# Minibinder variants against an anti-sigma factor antagonist

The target is an anti-sigma factor antagonist from Planctomycetota, or possibly one domain of it. Its binding site spans helices and adjoining loops, where hydrophobic side chains lie among acidic ones.

Target sequence: MKIHEQRHGAVMILRPEGPLVDQDVVPFRQQLNNVRRASLGRVVVDMSTIPFIDSKGLETLVEVTREMADSGQALRLCNVNETIREVLELTELSPMFEHYADANSAVRSFL

Starting 73-residue binder: SLEEERRELFRIFRSIKAKNQPLVKTERQKEIWAEFAFKVVAVHARVAAGKPLDEAILQEIEDLTEEFLRRLQ

Modelled complex:
Amino acid sequence: MKIHEQRHGAVMILRPEGPLVDQDVVPFRQQLNNVRRASLGRVVVDMSTIPFIDSKGLETLVEVTREMADSGQALRLCNVNETIREVLELTELSPMFEHYADANSAVRSFL
Amino acid sequence: SLEEERRELFRIFRSIKAKNQPLVKTERQKEIWAEFAFKVVAVHARVAAGKPLDEAILQEIEDLTEEFLRRLQ
Repeated sequence: MKIHEQRHGAVMILRPEGPLVDQDVVPFRQQLNNVRRASLGRVVVDMSTIPFIDSKGLETLVEVTREMADSGQALRLCNVNETIREVLELTELSPMFEHYADANSAVRSFL
Repeated sequence: SLEEERRELFRIFRSIKAKNQPLVKTERQKEIWAEFAFKVVAVHARVAAGKPLDEAILQEIEDLTEEFLRRLQ
């Protein structure tokens, strides 16, 4: 899985390319954790190039946002497609995340 | 098409949730719902990856739903 990094001021934007499934969750989580540390939690996951996720992908997002909740934060997601939105609604996990329509609005949320 | 099958699958899952959500009240029952929902996400991911939404998949969903209902008791 290719994961694009882009810095926007003090905020880091991660954009994983392809489905967030199976063994791809391992490098995704590792890179997300590295960026979280480097940015002091100012990270956005841009979901625009993730067509779908499986249960391992979903579990990974939940584990990360739970870790961030220990410091009063929630993982910021943007550009979530209809398929993934339905998954989050089915599982009742949508409220665990901060949702933004696009990367720019997610970046602004840190102001 | 693949998108039509995904929409149909989520329509089925929403129907199951709507029929059964009033039964999910305790924290234990919410855990049982969450476990069921994760198994459903796994089925969805296989269909999204290209597995046809066929009678075998529909039977698997029915079996998961029956197990979920048994566990709520």

The binder's first helix faces target Glu86, Val87, Glu89, Leu90 and Glu92. Its second helix runs from target Leu90 and Thr91 past Ser55 and Asp54 to Phe52. Each trial makes one mutation in the current lead, the best design so far. All structures and binding outcomes here are computed, not measured.

## Trial 1: Phe10→Asp

Phe10→Asp is predicted to render the binder far less potent at binding the target. In the starting design, this first-helix ring rests against target Glu86 and Val87. The variant has no reliable modelled complex, but aspartate plausibly both removes hydrophobic packing and repels Glu86. The starting design remains the current lead.

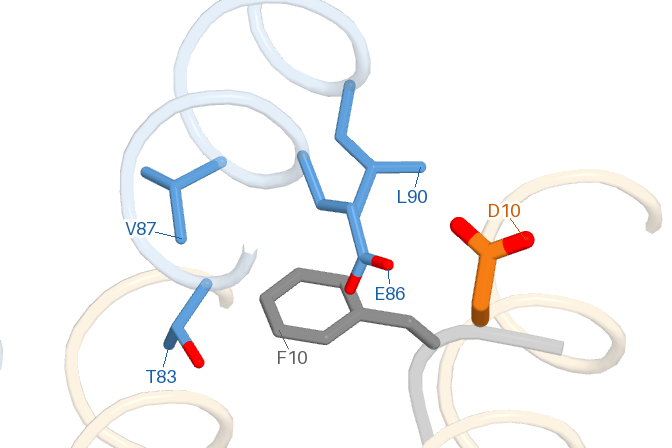
Binder Phe10→Asp, with the old side chain in gray, the new one in orange, and target Thr83, Glu86, Val87 and Leu90 in blue. Here and below, any dashes link polar atoms that lie close in one sampled model; the text goes by what most predictions agree on, which may be fewer bonds.

## Trial 2: Phe10→Lys

Phe10→Lys likely makes the design a far looser binder than the current lead. Again, no dependable binding arrangement emerges. A positive charge might seem to suit target Glu86, yet both charges fare badly, suggesting that the spot beside target Val87 needs a nonpolar group. Phe10 stays.

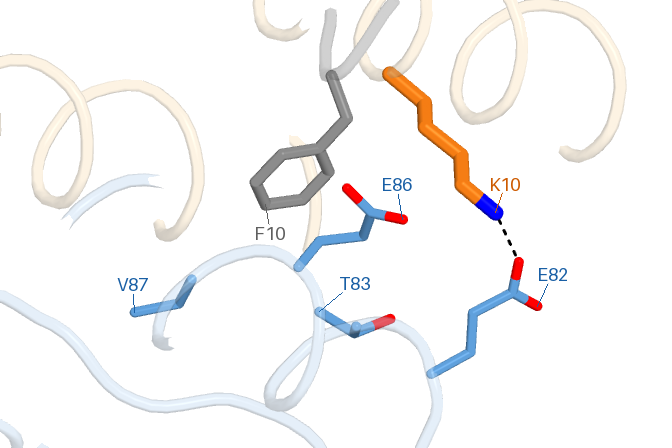
Binder Phe10→Lys with target Glu82, Thr83, Glu86 and Val87.

## Trial 3: Lys30→Arg

Lys30→Arg is expected to leave the design binding about as tightly. Neither side chain keeps a stable hold on the target from this second-helix position. Elsewhere, binder Arg6 gains salt bridges to target Glu82 and Glu86 and contact with Thr83, without evident benefit. The mutation is not kept.

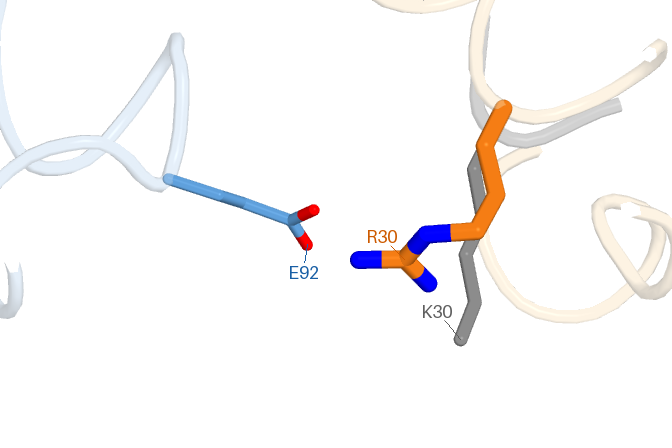
Binder Lys30→Arg with target Glu92.

## Trial 4: Ala48→Trp

With Ala48→Trp, predicted binding weakens sharply. Alanine, in the second helix, sits against target Phe52, while tryptophan touches both Phe52 and Thr83. Despite that longer reach, the indole is probably too bulky to let the helix seat properly. Ala48 stays.

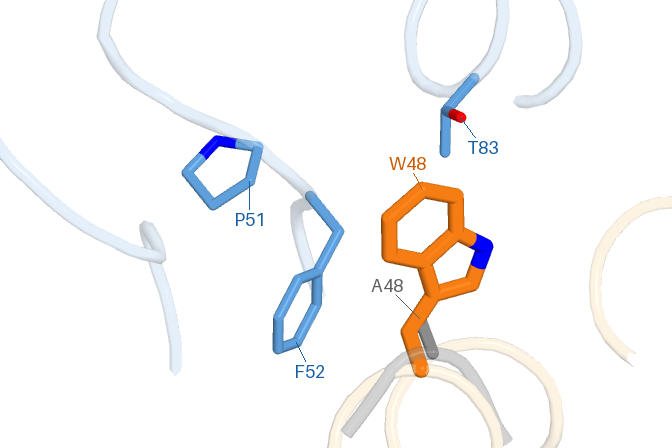
Binder Ala48→Trp with target Pro51, Phe52 and Thr83.

## Trial 5: Gln21→Tyr

Versus the current lead, the Gln21→Tyr variant is predicted to be the stronger binder. Glutamine, in the first helix, hydrogen-bonds to Glu92 in a target loop, whereas tyrosine lies against that residue. A broad ring may offer more than a hydrogen bond for which water competes. This variant becomes the current lead.

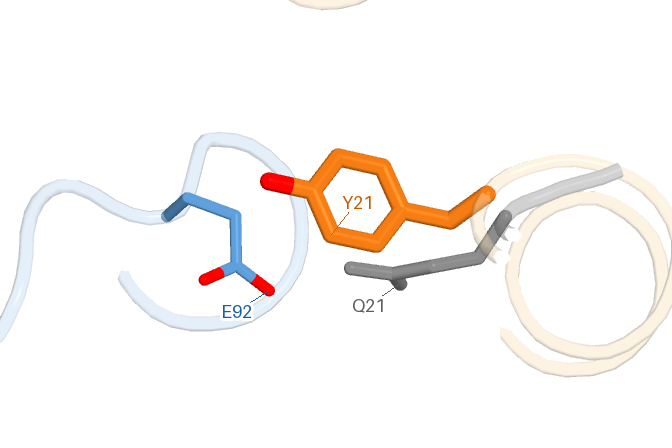
Binder Gln21→Tyr with target Glu92.

## Trial 6: Ala49→Ser

The prediction for Ala49→Ser is that binding is essentially flat. Both residues touch target Phe52 from the second helix, and the added hydroxyl finds no hydrogen-bond partner on the target. Serine seems small enough to fit much as alanine does. Ala49 is retained.

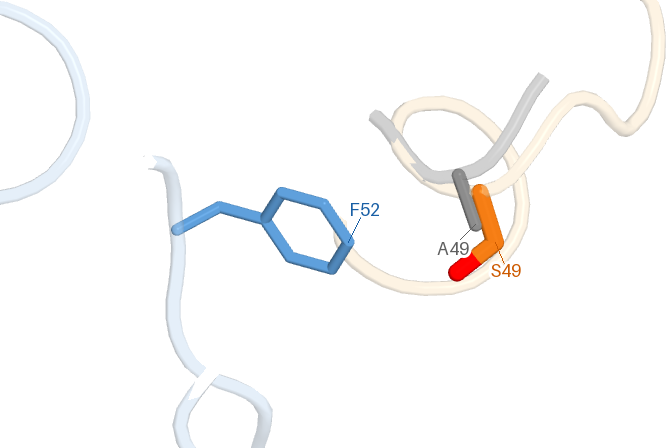
Binder Ala49→Ser with target Phe52.

## Trial 7: Phe38→Trp

Phe38→Trp is predicted to render the binder less potent at binding the target. From the second helix, phenylalanine nestles among target Ser55, Leu58, Glu59 and Leu93. Tryptophan loses Leu93 while keeping the others, which may reflect an awkward fit for the larger ring. The current lead is unchanged.

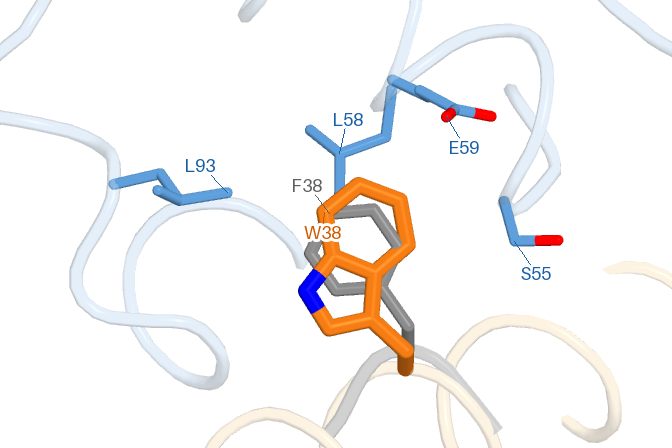
Binder Phe38→Trp with target Ser55, Leu58, Glu59 and Leu93.

## Trial 8: Ala42→Asp

Ala42→Asp is expected to make the design a tighter binder than the current lead. The second-helix alanine only grazes target Ser55, but aspartate settles against it and hydrogen-bonds to its backbone and side chain. Binder Phe38 also gains contact with target Thr91. The new bonds appear to outweigh repulsion from nearby target Asp54. Asp42 joins Tyr21 in the current lead.

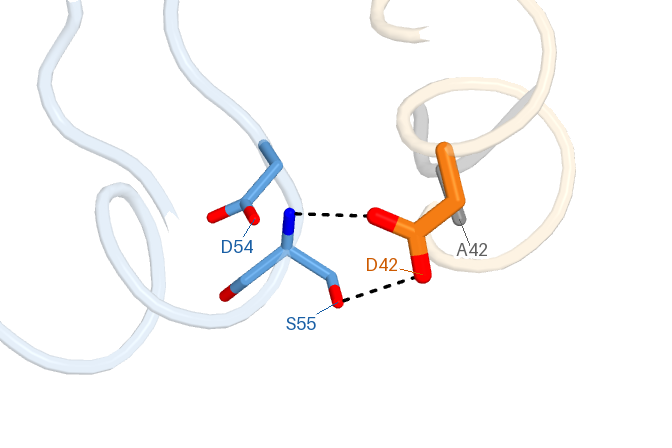
Binder Ala42→Asp with target Asp54 and Ser55.

## Trial 9: Phe38→Leu

As modelled, Phe38→Leu leaves the design binding about as tightly. Leucine still meets target Ser55, Leu58 and Glu59 but gives up Thr91 and Leu93, while binder Arg6 gains a hydrogen bond to target Thr83. Losing Leu93 is therefore unlikely to explain the tryptophan result by itself. Phe38 stays.

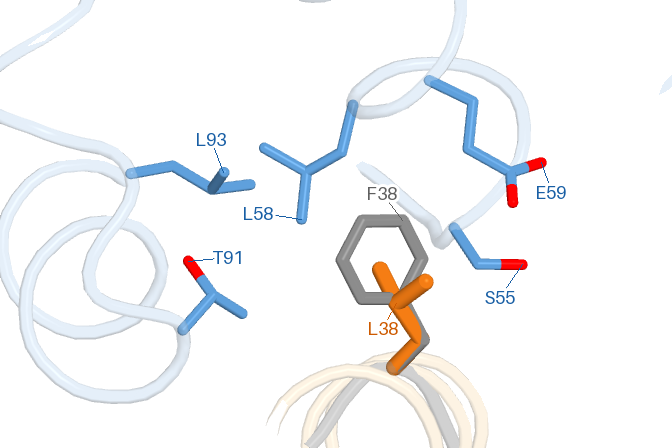
Binder Phe38→Leu with target Ser55, Leu58, Glu59, Thr91 and Leu93.

## Trial 10: Phe13→Leu

With Phe13→Leu, computed binding holds roughly steady. The first-helix phenylalanine leans on target Leu90, which leucine scarcely reaches. Other binder residues may compensate, as Lys17 now touches Leu90 and Arg6 meets and hydrogen-bonds to target Thr83. The mutation is not carried forward.

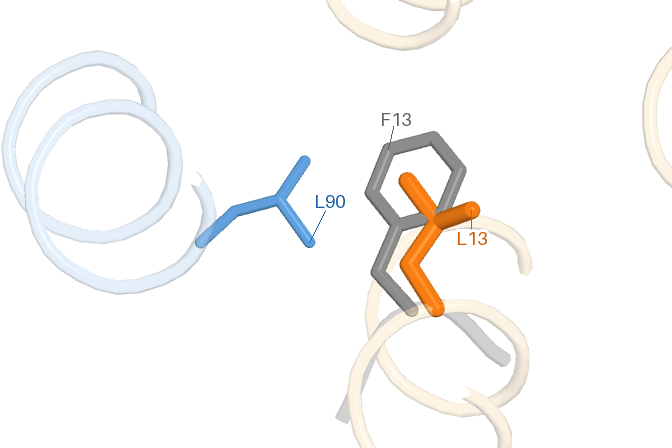
Binder Phe13→Leu with target Leu90.

## Trial 11: Ala45→Tyr

Versus the current lead, the Ala45→Tyr variant is predicted to be a much weaker binder. This second-helix alanine fits against target Phe52 and Asp54. Tyrosine also reaches target Val21, but binder Ala49 loses contact with Phe52, suggesting that the ring wedges the helix away. New contacts from binder Arg6 to target Thr83 and binder Lys17 to target Leu90 do not make up the loss. Ala45 stays.

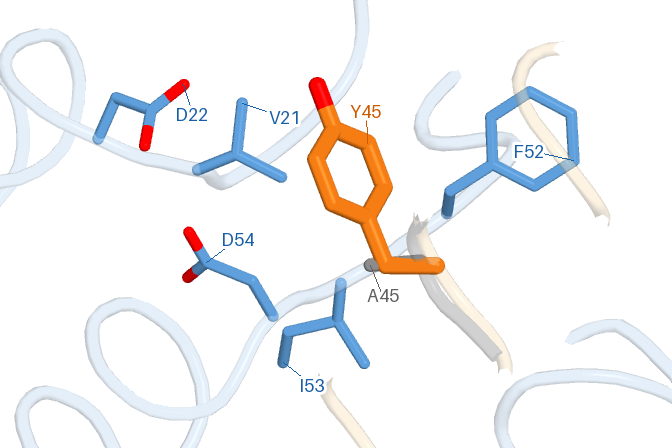
Binder Ala45→Tyr with target Val21, Asp22, Phe52, Ile53 and Asp54.

## Trial 12: Phe10→Val

For Phe10→Val, predicted binding is about flat. The ring covers target Thr83, Glu86 and Val87, whereas valine meets only Glu86. The binder also loses Arg14's salt bridge to Glu86, Trp33's hydrogen bond to the target Leu90 backbone and Phe38's contact with target Thr91.

Binder Arg6 may offset this by forming a salt bridge with Glu86 and by touching and hydrogen-bonding to Thr83. Given the aspartate and lysine results, nonpolar character seems to matter more here than size. Phe10 is retained.

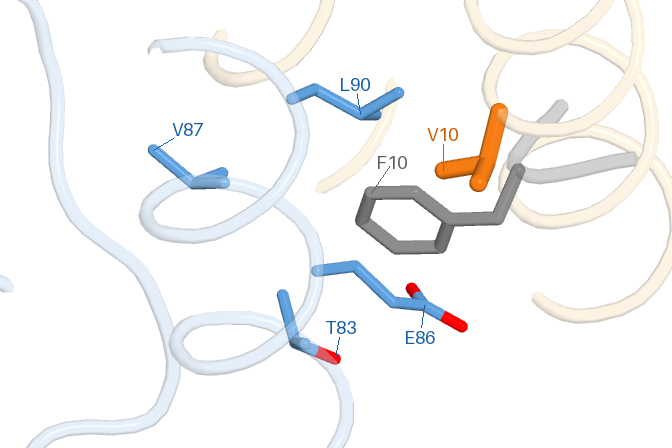
Binder Phe10→Val with target Thr83, Glu86, Val87 and Leu90.

## Trial 13: Val40→Leu

Val40→Leu is predicted to render the binder more potent at binding the target. Both side chains meet target Leu90 from the second helix. Binder Ala37 now touches Leu90 too, while binder Ala49 loses target Phe52. Leucine's longer reach may enclose Leu90 more snugly, and its greater preference for helices may also help. Leu40 enters the current lead.

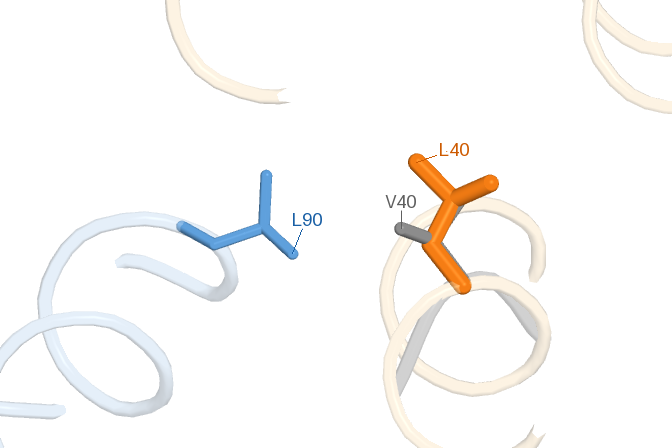
Binder Val40→Leu with target Leu90.

## Trial 14: Phe38→Tyr

Phe38→Tyr likely makes binding neither tighter nor looser than that of the current lead. Tyrosine preserves the modelled contacts with target Ser55, Leu58, Glu59, Thr91 and Leu93, and adds a hydrogen bond to Glu59. That bond may only repay the cost of shedding water. Phe38 stays.

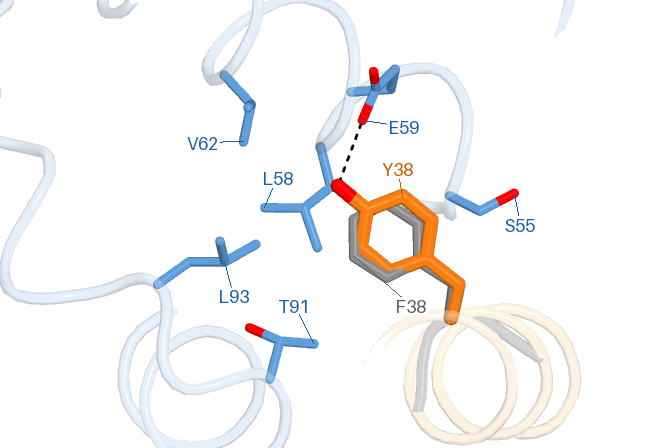
Binder Phe38→Tyr with target Ser55, Leu58, Glu59, Val62, Thr91 and Leu93.

## Trial 15: Tyr21→Arg

Tyr21→Arg is expected to leave the design binding about as tightly. Arginine lies along target Glu92 as tyrosine does and adds a salt bridge. The packing they share may matter more than the charge pairing. Tyr21 is retained.

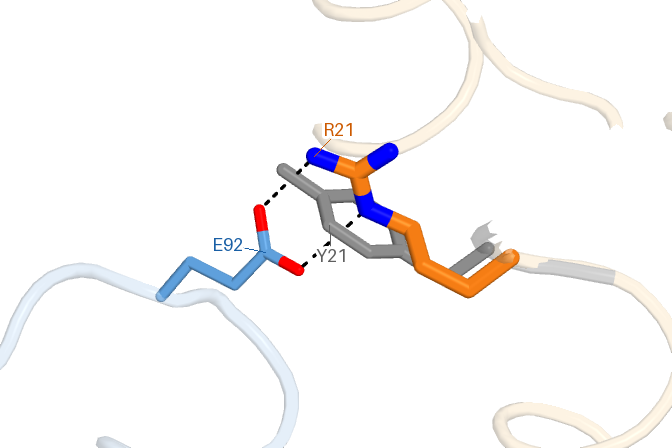
Binder Tyr21→Arg with target Glu92.

## Trial 16: Phe38→Asn

With Phe38→Asn, predicted binding holds roughly steady. Asparagine touches only target Ser55, giving up Leu58, Glu59, Thr91 and Leu93. The contacts do not explain why this costs so little. The current lead is unchanged.

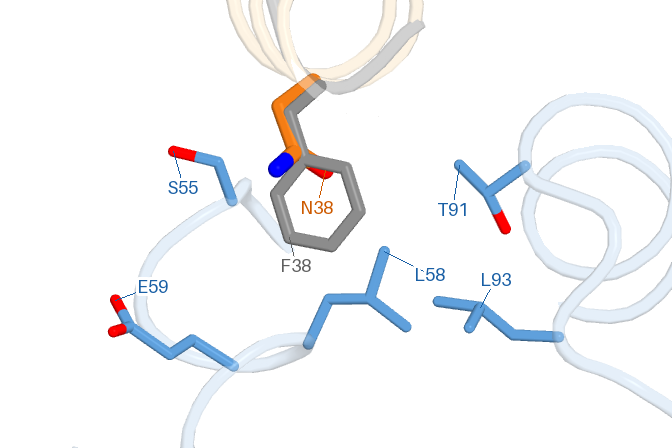
Binder Phe38→Asn with target Ser55, Leu58, Glu59, Thr91 and Leu93.

## The best design

The best design in the series carries Gln21→Tyr, Val40→Leu and Ala42→Asp. It is predicted to bind far better than the starting design, and its interface is modelled with confidence.

Final sequence: SLEEERRELFRIFRSIKAKNYPLVKTERQKEIWAEFAFKLVDVHARVAAGKPLDEAILQEIEDLTEEFLRRLQ

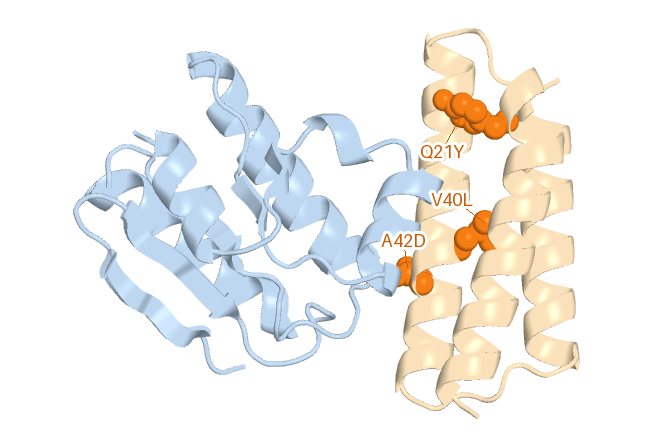
The final complex, with the target in pale blue, the binder in pale orange, and binder Tyr21, Leu40 and Asp42 side chains as orange spheres.

## What this target wants from a binder

The predictions favor a hydrophobic center with polar contacts around it. Binder Phe13, Ala37 and Leu40 surround target Leu90, while binder Phe10 and Val41 cover target Val87. Leucine is preferred to valine at binder position 40. Positions 10 and 13 accept smaller nonpolar residues, valine and leucine respectively, perhaps with help from neighbors.

Around that center, the predictions favor aspartate at binder position 42 to hydrogen-bond with target Ser55, and tyrosine or arginine at position 21 to lie against target Glu92. Binder Arg14 and Lys17 form salt bridges with target Glu86 and Glu92, and Lys17 and Trp33 hydrogen-bond to the target backbone, though no trial mutates these residues. Binder position 38 is permissive despite its broad contact, with phenylalanine, leucine, tyrosine and asparagine faring about equally.

Beside target Phe52, the predictions favor small side chains: alanine at binder positions 45 and 48, and alanine or serine at 49. They argue against tryptophan at position 38, and most strongly against large aromatic residues at 45 or 48 and either charge at 10.